Designing a nanobody against a bacterial DUF6984 protein

The site on this bacterial DUF6984 domain-containing protein posed a mixed chemical problem. Its strands and adjoining loops set isoleucines and aromatic rings among acidic side chains, so a nanobody had to cover greasy surface next to charges that are costly to take out of water.

Target sequence: MKNRRPTVQELSLIEFLVANAFVKIKDNWNGKLLVKPMSDGDMGSLCLCTDDRVSEEKRFFGKIASECKFVDKDGVVVIASLIIDTDGNLFELDIWKTNFEKLIEIPLTFEYLT

Starting nanobody: QVQLVESGGGLVQAGDSLRLSCAASGLTFDGYYLGWFRQAPGREREFVASISLNGDITYGTDSVKGRFAISRDNAKNTMYLQMNSLKPEDTAVYYCAAGGPGPNADKWRYWGQGTQVTVSS

A model of the two together, with the target as the first chain:
Amino acid sequence: MKNRRPTVQELSLIEFLVANAFVKIKDNWNGKLLVKPMSDGDMGSLCLCTDDRVSEEKRFFGKIASECKFVDKDGVVVIASLIIDTDGNLFELDIWKTNFEKLIEIPLTFEYLT
Amino acid sequence: QVQLVESGGGLVQAGDSLRLSCAASGLTFDGYYLGWFRQAPGREREFVASISLNGDITYGTDSVKGRFAISRDNAKNTMYLQMNSLKPEDTAVYYCAAGGPGPNADKWRYWGQGTQVTVSS
């Protein structure tokens, strides 16, 4: 899979998660965000990078920086987690539909996990 | 260098209890989901349980719910799996992991080497 620009819904979710991150996000990512669907793309998880970092060497999972939940169109709760790499840059959007089925749609509203 | 090391496995009889521990070095647990997976010979690795940053617990199947209890101690950089009322079908190599969330093993970034649990009838 090649990197692409996020959809409007994907970007909306990522922006929500960044705004409420527990830690500082070091990327100057505004307008530069690229995404690539992950091997479990049925749930909508994405690798995250900026276009000025596309050819960078191997990056490592740092930690979860933010989480939220939303309800999919079929009424199932979905957990979304924003991950930063060990350098503090955007790394991954992890999406987990709690019945383990395919994600139908990212909605317009989200709830923070406390 | 990140290391997760399991301990507490062994050979027990059906109905016995065991407590598994997982200690970490090279990372701190407070930014991760923590979880246990298991793998019996000839089978795929199976999600057992996970615990979120907030302490929310997810179990892989109803057969372990009520018998197994996952917990985390971020101050000691350790997590635990208390296994009660063990059954022969619980026999497996048990792996601790950090990363998550969810049951898909590919989402878990750091893994221990595993500890054998054998439950004889």

All structures and binding outcomes described here came from computation, and none was measured. Each candidate was made from the incumbent, the best design so far, and residues were numbered sequentially along each chain, not by an antibody scheme.

1. Y33H replaced the binder's Tyr33 in CDR1, which lay against target Ile64 and Glu67 and hydrogen-bonded to the latter. The candidate came out far behind the starting design in the prediction. It could not be placed reliably on the target, perhaps because histidine was too short to supply both the packing and the bond.

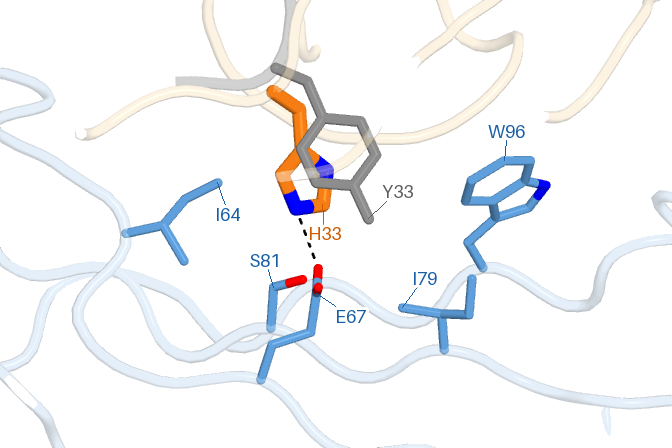
Y33H is shown with the old side chain in gray, the new one in orange and target residues, including Ile64, Glu67 and Trp96, in blue. Only one of the repeated predictions is pictured each time, with dashes for its possible hydrogen bonds; the description keeps to bonds found in a majority of the models.

2. G102F added a ring in CDR3, where glycine had only grazed target Trp96. Predicted binding was essentially unchanged, and the mutation was dropped. The phenylalanine reached target Met43, Trp96 and Phe100, but binder Lys107 lost its hydrogen bond to target Ser45 and its packing against Asp94, so gains and losses may have cancelled.

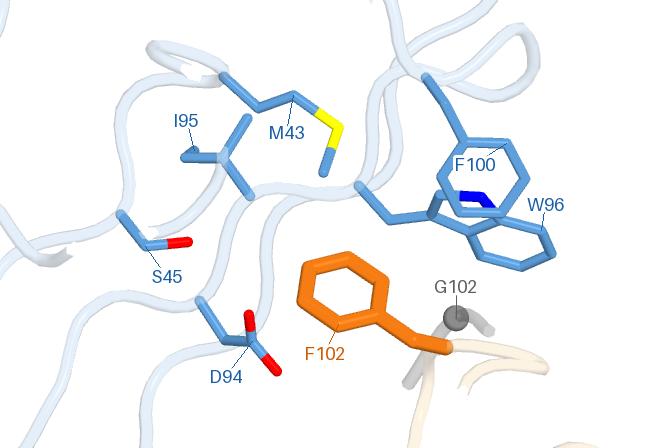
G102F is shown with target Met43, Trp96 and Phe100.

3. G31R and T58K changed a CDR1 glycine that bonded backbone to backbone with target Ile64, and a CDR2 threonine that rested on target Trp96. Predicted binding was reduced. No dependable pose emerged to apportion the blame, although arginine might have disturbed the backbone pairing.

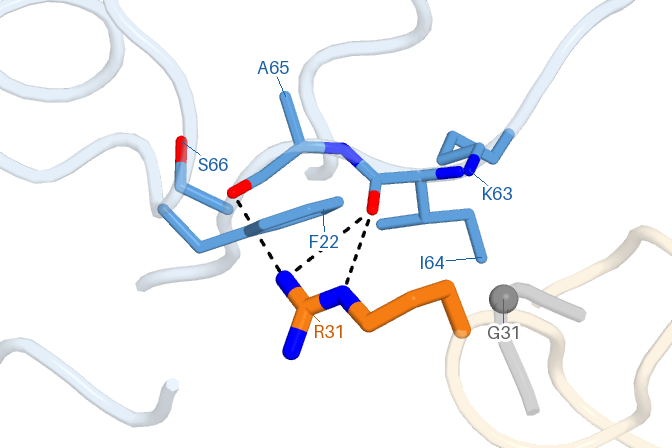
G31R is shown with target Phe22, Lys63 and Ile64.

4. Y32F came with G100L. In CDR1, Tyr32 had touched target Phe61 and Gly62 and hydrogen-bonded to the Gly62 backbone, while in CDR3, Gly100 had scarcely reached target Phe61 and Asp94. The pair came out ahead in the prediction and became the incumbent. Phe32 gave up the hydrogen bond and lay against target Phe61 and Lys63, and Leu100 met target Phe61, Ile64, Ile83 and Asp94. Nearby, binder Pro101 gained contact with target Ile79, and binder Asn104 with target Phe100. Leucine plausibly filled a hydrophobic gap, but neither mutation was tested alone.

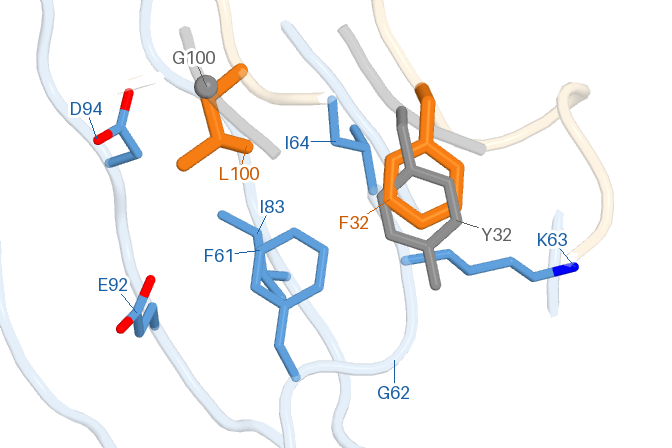
Y32F and G100L are shown with target Phe61, Lys63, Ile64 and Ile83.

5. T28N altered a CDR1 threonine that just brushed target Lys63. The prediction was about level, so the incumbent stayed. Asparagine made no lasting contact, suggesting that this position lay outside the working interface.

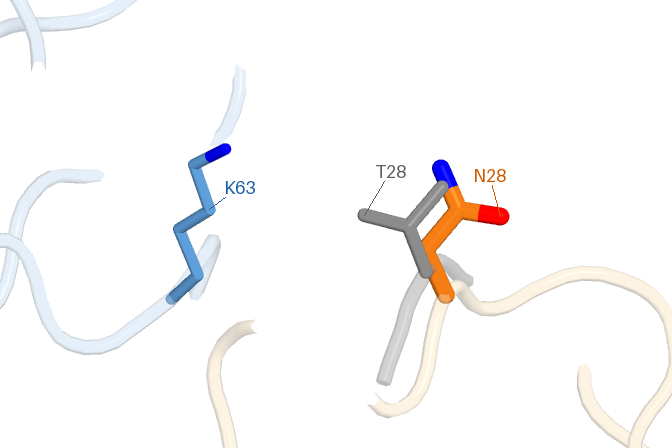
T28N is shown with target Lys63.

6. T28E put a negative charge on that same threonine's position near target Lys63. Again predicted binding hardly moved, and threonine was kept. Glutamate formed no steady salt bridge, probably because both flexible charges were well served by water.

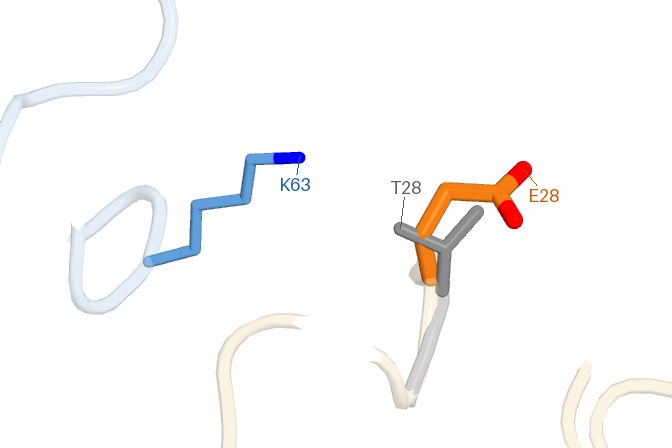
T28E is shown with target Lys63.

7. Y33S removed the binder ring that lay against target Ile64 and Glu67, leaving a hydroxyl on a short stalk. Predicted binding was greatly reduced. Serine hardly reached either residue, and although binder Ser52 and Asn54 picked up hydrogen bonds to Glu67, binder Asp56 brought a like charge close to it. Substitute bonds apparently could not make up for a large ring carrying its own donor.

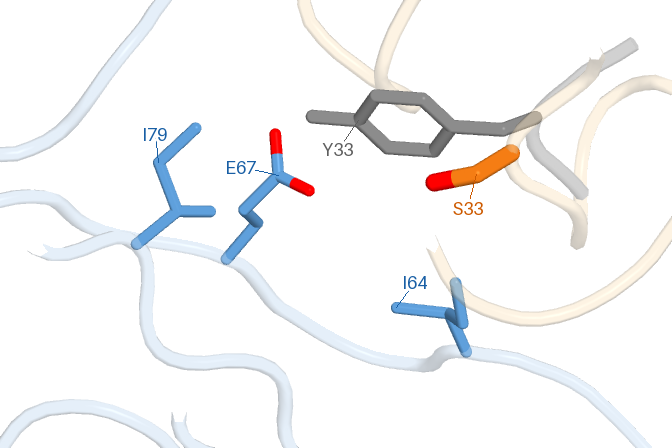
Y33S is shown with target Ile64, Glu67 and Ile79.

8. Y33M and L53K replaced that tyrosine along with a CDR2 leucine that sat against target Phe22, Ile64 and Thr114. This candidate fell far behind in the prediction and had no trustworthy pose. Methionine could not donate a bond to target Glu67, and lysine brought charge to a largely nonpolar patch, so either could have been responsible.

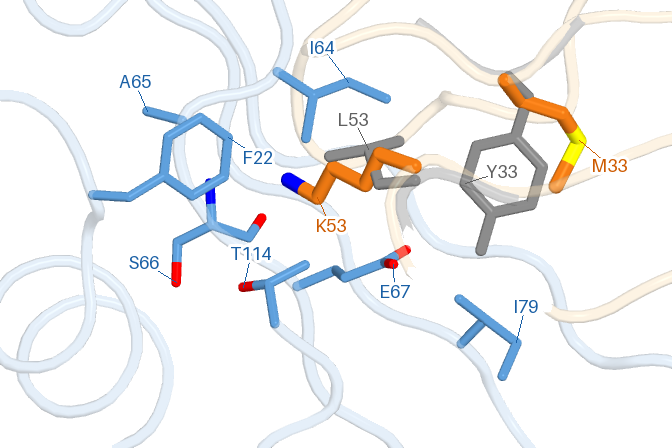
L53K and Y33M are laid onto the earlier design's pose, with target Phe22, Ile64, Glu67 and Thr114.

9. L100I and K107E both lay in CDR3, where the leucine touched target Phe61, Ile64, Ile83 and Asp94, and the lysine formed a salt bridge with Asp94. The candidate came out behind in the prediction. Isoleucine kept the same partners, whereas glutamate found none. That made the charge reversal the likelier culprit, though a cost from isoleucine's branching could not be excluded.

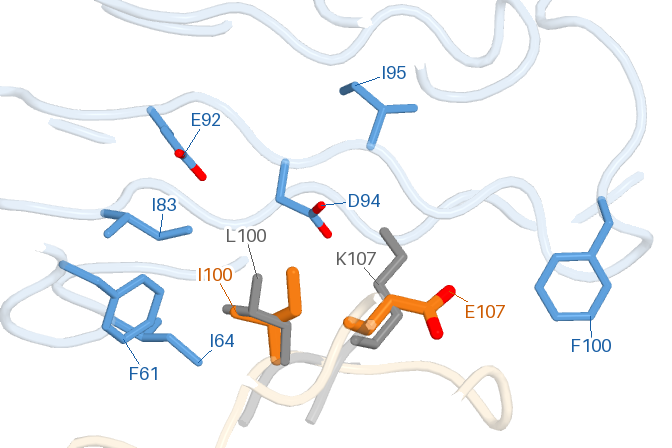
L100I and K107E are shown with target Phe61, Ile64, Ile83 and Asp94.

10. P101L exchanged the CDR3 proline that rested on target Ile79 and Trp96. Predicted binding was reduced. Leucine held only Trp96, and binder Leu53, Pro103 and Asn104 lost their packing against target Phe22, Trp96 and Phe100, respectively. Proline's rigid backbone had probably set the loop's shape for its neighbours.

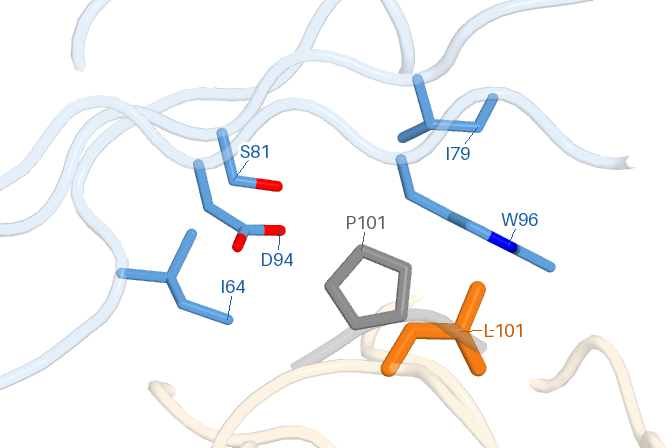
P101L is shown with target Ile79, Ser81 and Trp96.

11. L100R put a charge in place of the binder leucine seated among target Phe61, Ile64, Ile83 and Asp94. The prediction put it behind the incumbent. Arginine gained a salt bridge to target Glu92 but lost Ile64, and packing elsewhere against target Phe22, Ile79 and Phe100 disappeared. The ion pair seemed to be worth less than a snug nonpolar fit.

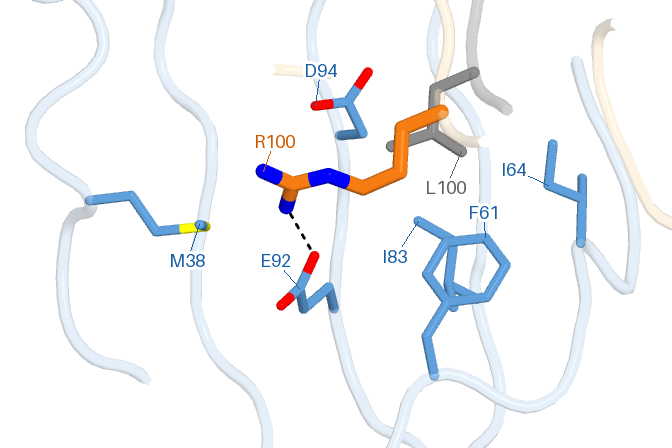
L100R is shown with target Phe61, Ile83, Glu92 and Asp94.

12. Y33W enlarged the CDR1 ring that touched target Ile64 and hydrogen-bonded to target Glu67. Predicted binding improved, and the mutation was carried forward. Tryptophan kept both the bond and the packing with Glu67, and traded Ile64 for target Trp96. Together with the histidine and serine results, this suggested a need for a large aromatic whose donor could reach the carboxylate.

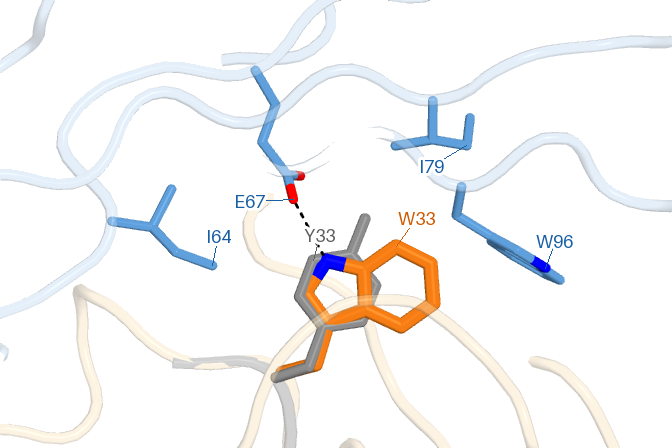
Y33W is shown with target Ile64, Glu67 and Trp96.

13. R109K changed a CDR3 arginine that leaned on target Phe61 and formed a salt bridge with target Glu92. The candidate came out ahead in the prediction and took over as incumbent. Lysine kept the Phe61 contact without the salt bridge, so the contacts did not explain the gain.

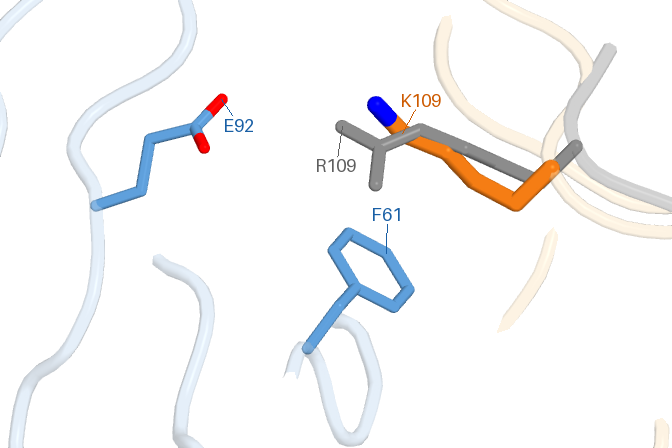
R109K is shown with target Phe61 and Glu92.

14. G31V, L53N and P101L spanned all three binder loops. The glycine had paired with the backbone of target Ile64, the leucine had touched target Phe22, Ile64 and Thr114, and the proline had met target Ile79, Ser81 and Trp96. Predicted binding was sharply reduced, with no reliable pose. P101L had already been unfavourable alone, and the other two may have added backbone strain and a loss of nonpolar packing.

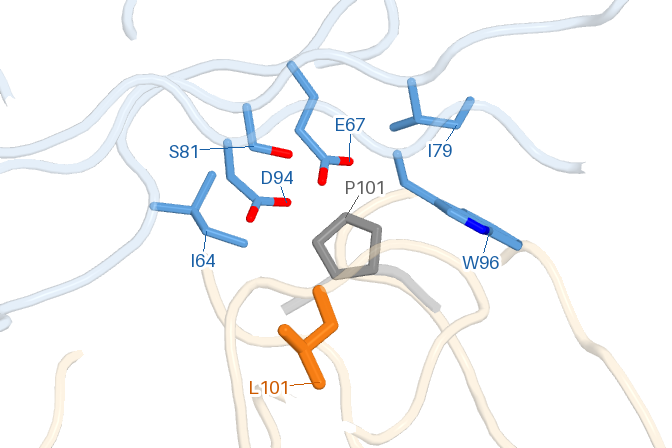
P101L is laid onto the earlier design's pose, with target Ile79, Ser81 and Trp96.

15. N54G and I57L in CDR2 came with W108Y in CDR3. The asparagine had hydrogen-bonded to the backbone of target Leu113, while the other two had no persistent target contact. Predicted binding improved, and all three were kept. Gly54 only skimmed target Thr114, Leu57 lightly touched target Ile79 and Leu113, and Tyr108 found no steady partner. Binder Tyr59 settled onto target Trp96, while binder Asp30 lost a salt bridge to target Lys63 and binder Leu53 left target Thr114. CDR2 may have reseated itself, but no single mutation could be credited.

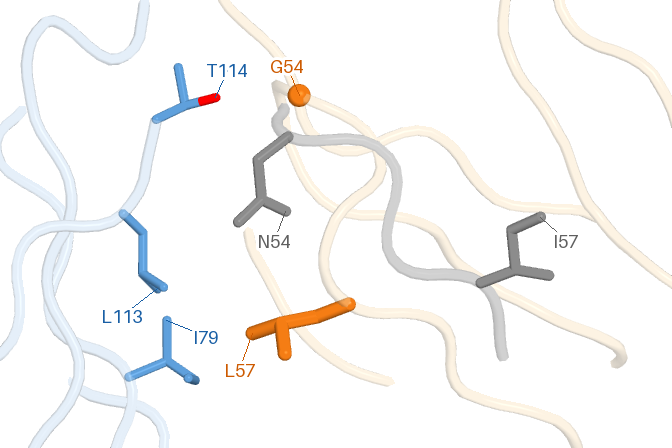
N54G and I57L are shown with target Ile79, Leu113 and Thr114.

16. F32Y, P101I and K107S altered the binder's phenylalanine against target Phe61 and Lys63, its proline on target Ile79 and Trp96, and its lysine paired with target Asp94. The candidate finished far behind in the prediction, and its position on the target was uncertain. Losing the loop's rigidity and the salt bridge together was a plausible cause, though the effects were not separated.

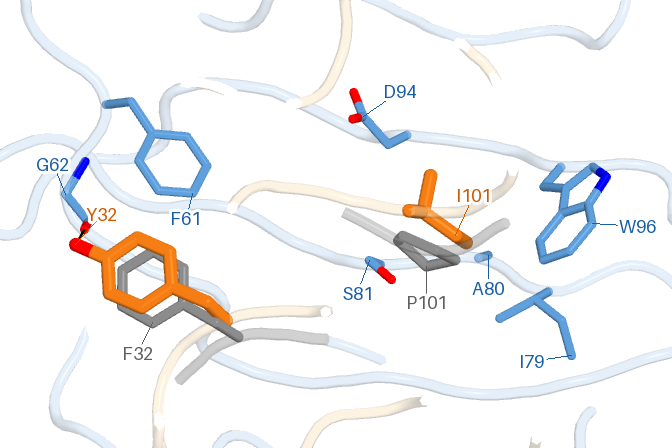
P101I and F32Y are shown with target Phe61, Gly62, Ile79 and Trp96.

The best design overall was candidate 15, which came out far ahead of the start in the prediction and had a confidently modelled interface. It carried Y32F, Y33W, N54G, I57L, G100L, W108Y and R109K.

Final nanobody: QVQLVESGGGLVQAGDSLRLSCAASGLTFDGFWLGWFRQAPGREREFVASISLGGDLTYGTDSVKGRFAISRDNAKNTMYLQMNSLKPEDTAVYYCAAGLPGPNADKYKYWGQGTQVTVSS

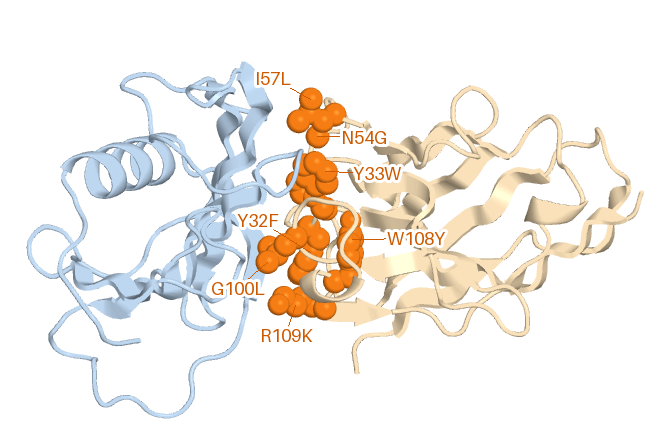
The final complex is shown with the target in pale blue, the binder in pale orange and the side chains that differ from the start as orange spheres.

The predictions favoured a binder that covered the target's nonpolar surface while giving target Glu67 and Asp94 polar partners. The clearest preference was at binder position 33, for a large aromatic donor to Glu67, with tryptophan ahead of tyrosine. In CDR3, they favoured leucine at 100 against target Phe61, Ile64 and Ile83, proline at 101 against target Ile79 and Trp96, and lysine over arginine at 109 beside target Phe61.

Support for binder Gly31 in the backbone pairing, Phe32 against target Phe61, Leu53 against target Phe22 and Lys107 opposite target Asp94 came only from combined mutations. Binder Tyr59 and Pro103 also lay against target Trp96 but were never varied. The predictions argued against shrinking position 33, charging position 100 or replacing Pro101, and they gave no reward for a new contact or salt bridge that came at the expense of the surrounding fit at positions 100 and 102.